Sequence variants of a minibinder against an ISAs1 family transposase

The site posed a problem of mixed chemistry: a binder had to cover aliphatic and aromatic side chains spread over several helices while also accommodating the charged and polar groups beside them. The target was an ISAs1 family transposase from Enterobacterales, possibly a single domain of it, and the binder was a 72-residue protein with three helices.

Target sequence: MELKKLMEHISIIPDYRQAWKVEHKLSDILLLTICAVISGAESWEDIEDFGETHLDFLKQYGDFENGIPVPDTIARVVSCISPAQFHECFINW

Starting binder sequence: NIREEKIELGKRAARFLLKLSKNKELAARLMGAVERLEKRSPKLTDKEFFQMHHAIMIAIYFSMKAEIKAQQ

A model of the two together, with the target as the first chain:
């Protein structure tokens, strides 16, 4: 899977948070989460650990100047992505 | 029951990705993620299970989108 294409797709998801108040964009948190899950992460702590371990790789595709978010932040942001955003994908398949 | 339905949904999605993907390793990794969640399910709270299921489905969904785009 090409990560540039992945970033194009996840960047469509609107981030309802005010940009000036957040340390990490939704698209960057999704990049982290998706890559970690593909690499075998089984918990939010595993996802954070993946981010710390592969920070240089992630920086090639996203803005991680502020490092990696704490596990609770990753979980909260990902859980706020509504199931409705999947609906269009499953209908087209 | 509900957890079983979610696991089956994940497995169906991963199998569909296998049909779409030229990268069979990607599909196998995502099937593995669903299977590991299934194995861990008795040890997880509902919040932990459904949040991780959600993360796995997101990974499958965007993998499918990327594969569909690459074939256009």
């Amino acid at each position: 899977m090409e990560l540039k294409k992945l970033m194009e797709h996840i960047s469509i998801i609107p981030d309802y948070r005010q940009a000036w108040k957040v340390e990490h964009k939704l698209s960057d948190i999704l990049l982290l989460t998706i890559c970690a899950v593909i690499s075998g992460a089984e918990s939010w702590e595993d996802i954070e650990d993946f981010g710390e371990t592969h920070l240089d790789f992630l920086k090639q595709y996203g803005d991680f100047e502020n490092g990696i978010p704490v596990p609770d932040t990753i979980a909260r942001v990902v859980s706020c992505i509504s199931p409705a955003q999947f609906h269009e994908c499953f209908i087209n398949w | 029951n509900i957890r079983e339905e979610k696991i089956e949904l994940g497995k169906r999605a991963a199998r569909f990705l296998l049909k779409l993907s030229k990268n069979k390793e990607l599909a196998a990794r995502l099937m593995g993620a669903v299977e590991r969640l299934e194995k861990r399910s008795p040890k997880l709270t509902d919040k932990e299970f459904f949040q991780m299921h959600h993360a796995i489905m997101i990974a499958i969904y965007f993998s499918m989108k990327a594969e569909i785009k690459a074939q256009q």

All structures were computer models, and every effect on binding was predicted from them rather than measured.

In the starting model, binder helix 3 ran across target W44, I34, F86 and F90 and reached target H9. Helix 2 lay against target I38 and E42, and helix 1 touched target W93. Each design mutated the running best, initially this starting binder, and was compared with it.

1. M52→K, in helix 3, was predicted to impair binding severely. The methionine had rested against target E42, S43 and W44, whereas the lysine variant could not be placed reliably on the target. Although a nearby glutamate might seem to invite a positive charge, the result suggested that an uncharged surface against the tryptophan mattered more. The starting binder remained the running best.

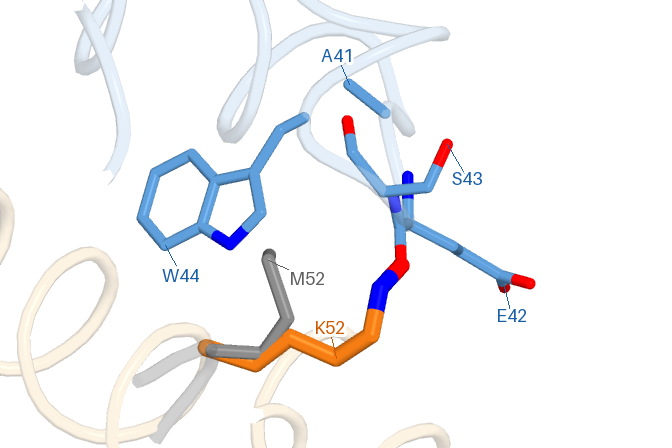
M52→K beside target A41, E42, S43 and W44, with the old side chain in gray, the new one in orange and target residues in blue. These views use one predicted model apiece and draw its polar contacts as dashes; only those that persist from model to model count as bonds in the text.

2. The helix 3 mutation A55→L greatly impaired predicted binding and was dropped. Alanine had sat against target W44, and with leucine no dependable binding geometry emerged. The space beside the indole ring probably suited a methyl group, so a larger side chain could have held the helix away from the surface.

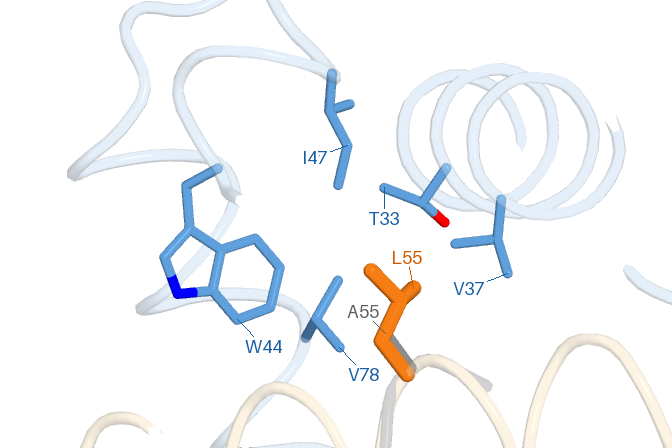
A55→L with target T33, V37, W44, I47 and V78.

3. Together, R40→Y in helix 2 and M57→L in helix 3 were predicted to impair binding sharply. Binder R40 had formed a salt bridge with target E42 and a hydrogen bond to its backbone, while M57 had lain against target F90. The new complex was too uncertain to interpret. Losing the charge pair was a plausible cause, but its effect could not be separated from that of the leucine. Neither mutation was kept.

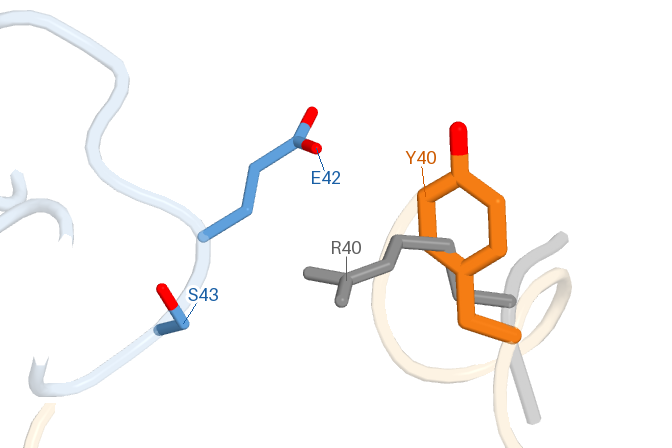
R40→Y near target E42 and S43.

4. L17→A, in helix 1, was predicted to improve binding, and this design became the running best. Neither leucine nor alanine made a consistent contact with the target. Elsewhere, binder A13 gained contact with target W93, A66 reached target L6, and E67 formed a hydrogen bond to the backbone of target M1, while binder F62 lost its contact with L6. The smaller side chain may have let the helices settle differently against the target.

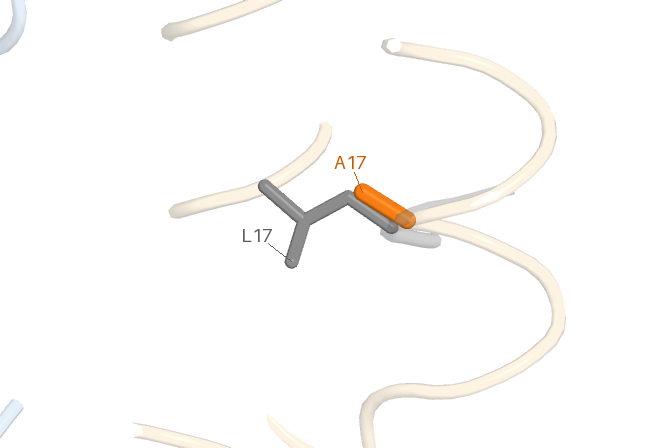
L17→A, with no target residue close enough to be drawn.

5. Pairing A55→I with Y61→F, both in helix 3, strongly impaired predicted binding, and the pair was discarded. Binder A55 had touched target W44, and Y61 had lain against target F86, C89 and F90; the variant had no trustworthy placement. Crowding at position 55 would agree with design 2, although removal of the tyrosine hydroxyl could also have contributed.

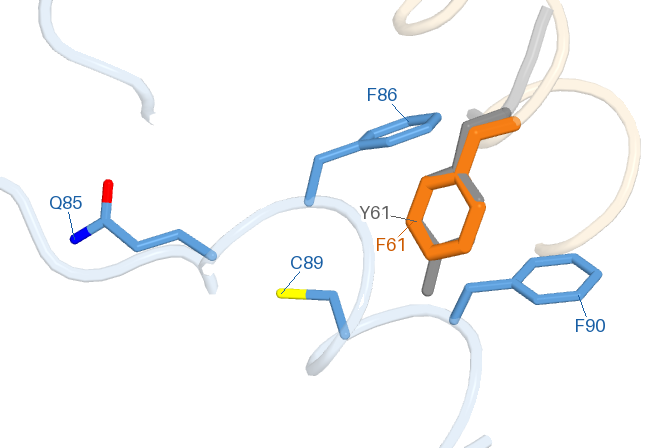
Y61→F with target Q85, F86, C89 and F90.

6. A59→F, in the middle of helix 3, was predicted to impair binding by a wide margin. The alanine had fitted against target I34 and V37, and the phenylalanine variant found no well-defined position. A hydrophobic ring matched the chemistry of this patch, but the helices probably approached too closely to admit it. Alanine was retained.

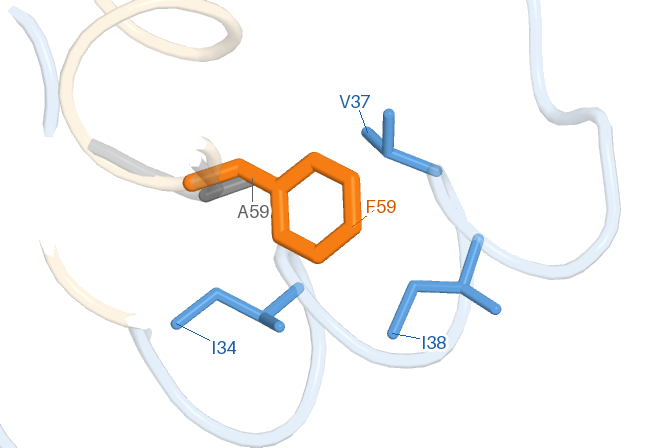
A59→F facing target I34, V37 and I38.

7. With A55→M in helix 3, predicted binding was heavily impaired, leaving the running best unchanged. The alanine's contact with target W44 gave way to a complex that could not be modelled with confidence. Methionine is unbranched and flexible, yet it fared badly, as the designs carrying leucine and isoleucine had. This pointed to volume, more than shape, as the likely limit.

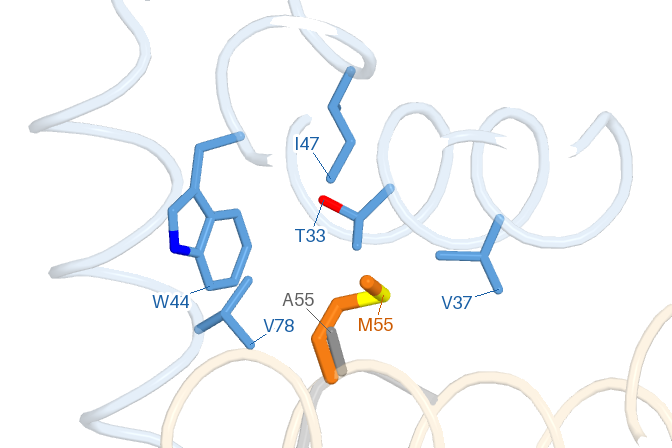
A55→M with target T33, V37, W44, I47 and V78.

8. The combination of L20→I in helix 1 and K22→G in the following loop was predicted to improve binding. Neither position engaged the target consistently before or after, and the only contact change was that binder F62 no longer touched target F86. The contacts therefore did not explain the gain. Glycine might have eased the turn, or isoleucine might have altered the binder's internal packing. Both mutations joined L17→A in the running best.

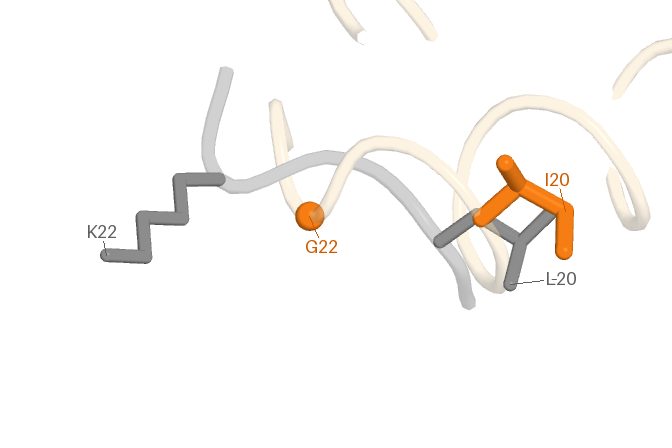
L20→I and K22→G, with no target residue near enough to be shown.

9. A66→E, late in helix 3, was predicted to impair binding greatly and was not kept. Alanine had nestled against target M1, K5 and L6. Glutamate touched target M1, E2, K5 and H9 and hydrogen-bonded to the E2 backbone, but it also brought its negative charge close to that of E2. Binder F62 regained target L6, while K65 lost target H9 and E67 lost its hydrogen bond to target M1. Repulsion, added bulk or both apparently outweighed the new contacts.

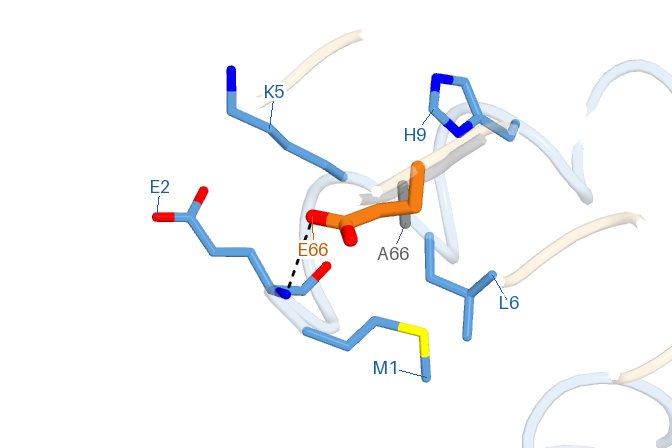
A66→E among target M1, E2, K5, L6 and H9.

10. Introducing R12→E in helix 1 with I58→L in helix 3 impaired predicted binding. Arginine had only grazed target F90, I91 and W93, and glutamate made no lasting contact. At position 58, leucine kept target I81 and F86 but exchanged I34 for L30. Binder F62 also reached target L30, and I68 reached target W93. Either the charge reversal or the shifted hydrophobic packing could have been responsible, and both mutations were set aside.

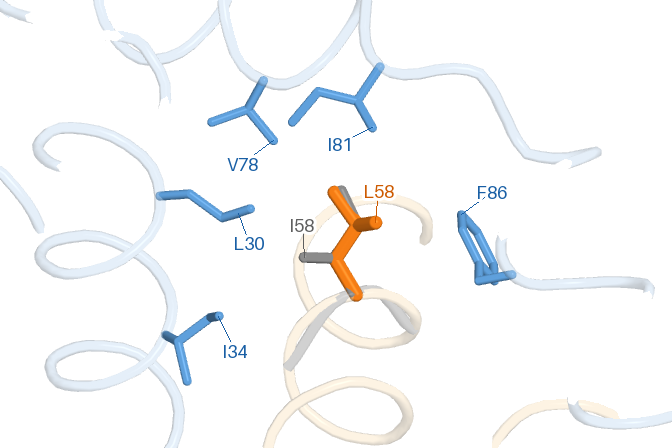
I58→L with target L30, I34, V78, I81 and F86.

11. On its own, the helix 1 mutation R12→L was predicted to impair binding severely. Leucine lost the arginine's glancing contacts with target F90, I91 and W93, a change too small to explain the outcome. Since both designs that replaced R12 had lost ground, the arginine may have supported the binder's fold or charge balance. It stayed in the running best.

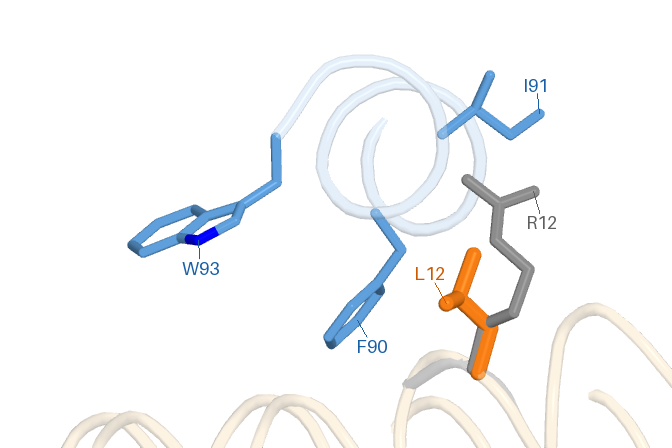
R12→L near target F90, I91 and W93.

12. I60→Y, in helix 3, brought a large impairment in predicted binding and was rejected. Isoleucine had leaned on target F90, but tyrosine held no stable contact with the target. Binder A13 also lost target F90, and L26 lost target I38. Losses on both of the other helices suggested that the bulky ring disturbed the arrangement of the bundle.

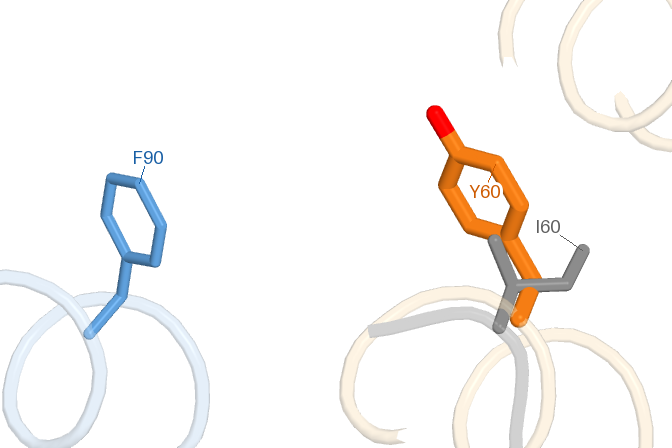
I60→Y beside target F90.

13. K69→S, near the end of helix 3, was predicted to improve binding and was carried into the running best. Lysine had simply rested against target H9. Serine hydrogen-bonded to that histidine and also touched target K5. A short hydroxyl side chain seemed well suited to this polar edge, and removing a positive charge near K5 may have helped as well.

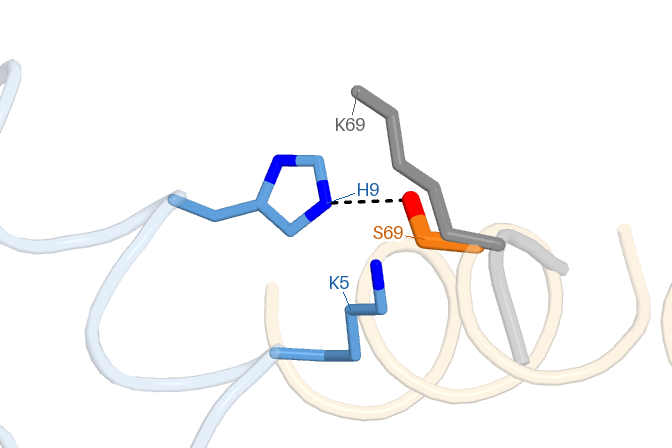
K69→S with target K5 and H9.

14. The design carrying F16→Y in helix 1 and A66→K in helix 3 was predicted to impair binding sharply. Binder F16 had contacted target W93, and A66 had contacted target M1, K5 and L6; neither replacement kept a regular partner. Binder S63, M64 and S69 lost target M1, W93 and K5, respectively, although Q51 gained a hydrogen bond to target W44 and F62 reached target L6. Poor results with either charge at position 66 suggested a size limit, but the tyrosine's share was unknown. Both mutations were dropped.

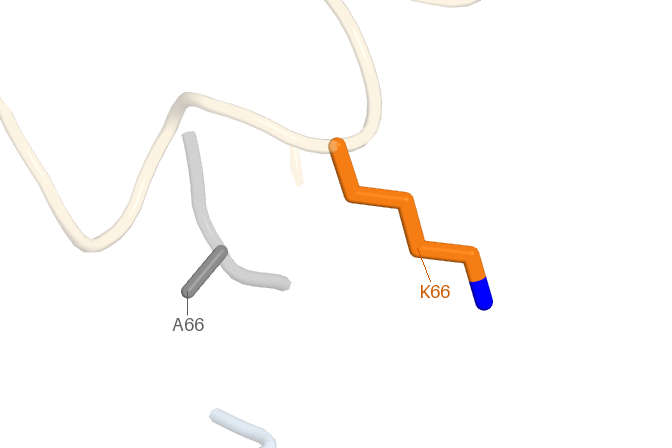
A66→K, with the old binder laid onto the new pose and no target residue close enough to be drawn.

15. Q51→A, early in helix 3, left predicted binding essentially unchanged. Glutamine had lain against target W44 and hydrogen-bonded to target S79, whereas alanine only brushed W44. Binder R12 gained contact with target W93 as M64 lost it. The hydrogen bond appeared to add little, perhaps because water could satisfy the same groups. The running best kept its glutamine.

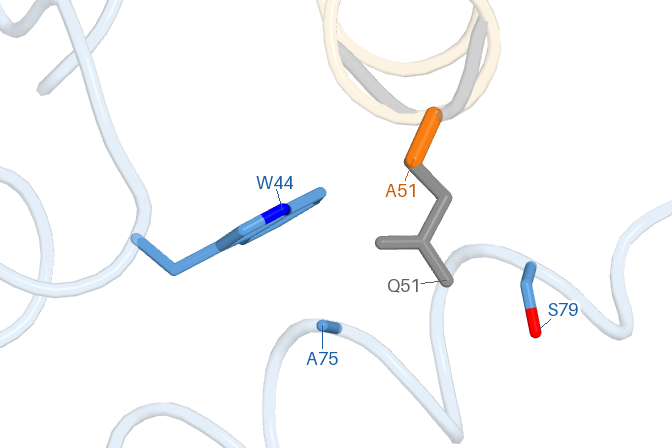
Q51→A near target W44, A75 and S79.

16. F16→M in helix 1, combined with R40→I in helix 2, was predicted to impair binding, and neither was retained. Methionine preserved the contact with target W93. Isoleucine scarcely reached target E42, giving up the arginine's salt bridge and backbone hydrogen bond, and binder R36 lost its own salt bridge to E42. The loss of this polar network was the more visible explanation and agreed with design 3, though R40 was never mutated alone.

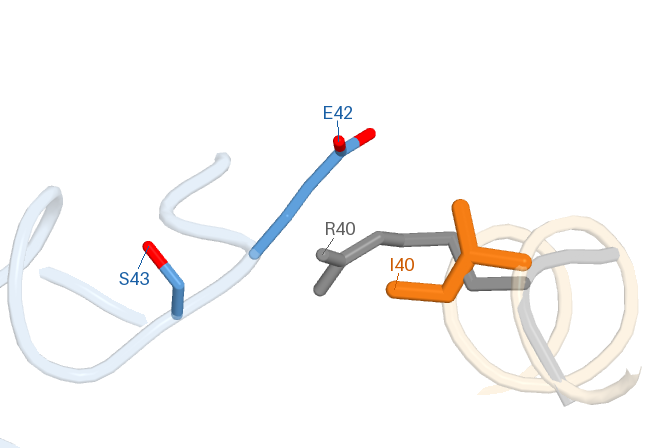
R40→I beside target E42 and S43.

The best design overall was design 13, which carried L17→A, L20→I, K22→G and K69→S. It was predicted to bind far better than the starting binder, and its interface was modelled with confidence.

Final binder sequence: NIREEKIELGKRAARFALKISGNKELAARLMGAVERLEKRSPKLTDKEFFQMHHAIMIAIYFSMKAEISAQQ

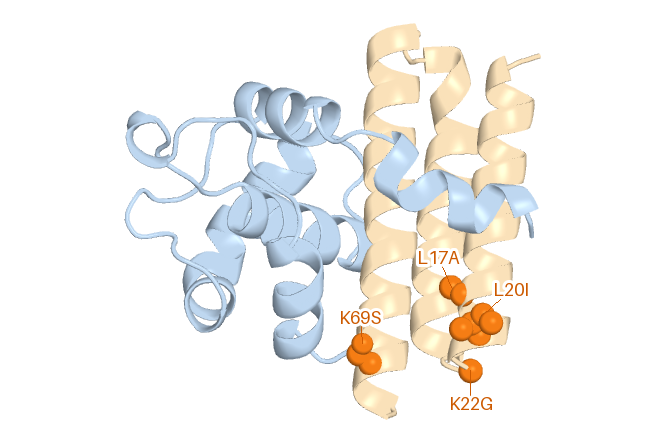
The whole final complex, with the target in pale blue, the binder in pale orange and the side chains that differ from the start as orange spheres.

For this target, the predictions favored a closely fitted, largely hydrophobic helix 3. Binder M52 lay against target W44, I58 and F62 covered the patch around target I34, and M57, I60 and Y61 gathered at target F90, with F16 and M64 on target W93. Polar contacts came from binder R36 and R40 at target E42, a short serine at position 69 beside target H9, and R29 and H54 at the target backbone. The roles of R29, R36, H54, F62 and M64 rested on modelled contacts alone, since none was mutated.

The predictions also favored alanine at binder positions 55, 59 and 66, where the helix appeared to run closest to the target. They disfavored extra bulk at those sites, lysine at 52, tyrosine at 60, and designs that replaced R12 or R40, while position 51 tolerated a smaller side chain. Away from the contact surface, they favored alanine at 17 and the pairing of isoleucine at 20 with glycine at 22, possibly because these helped the binder present its interface.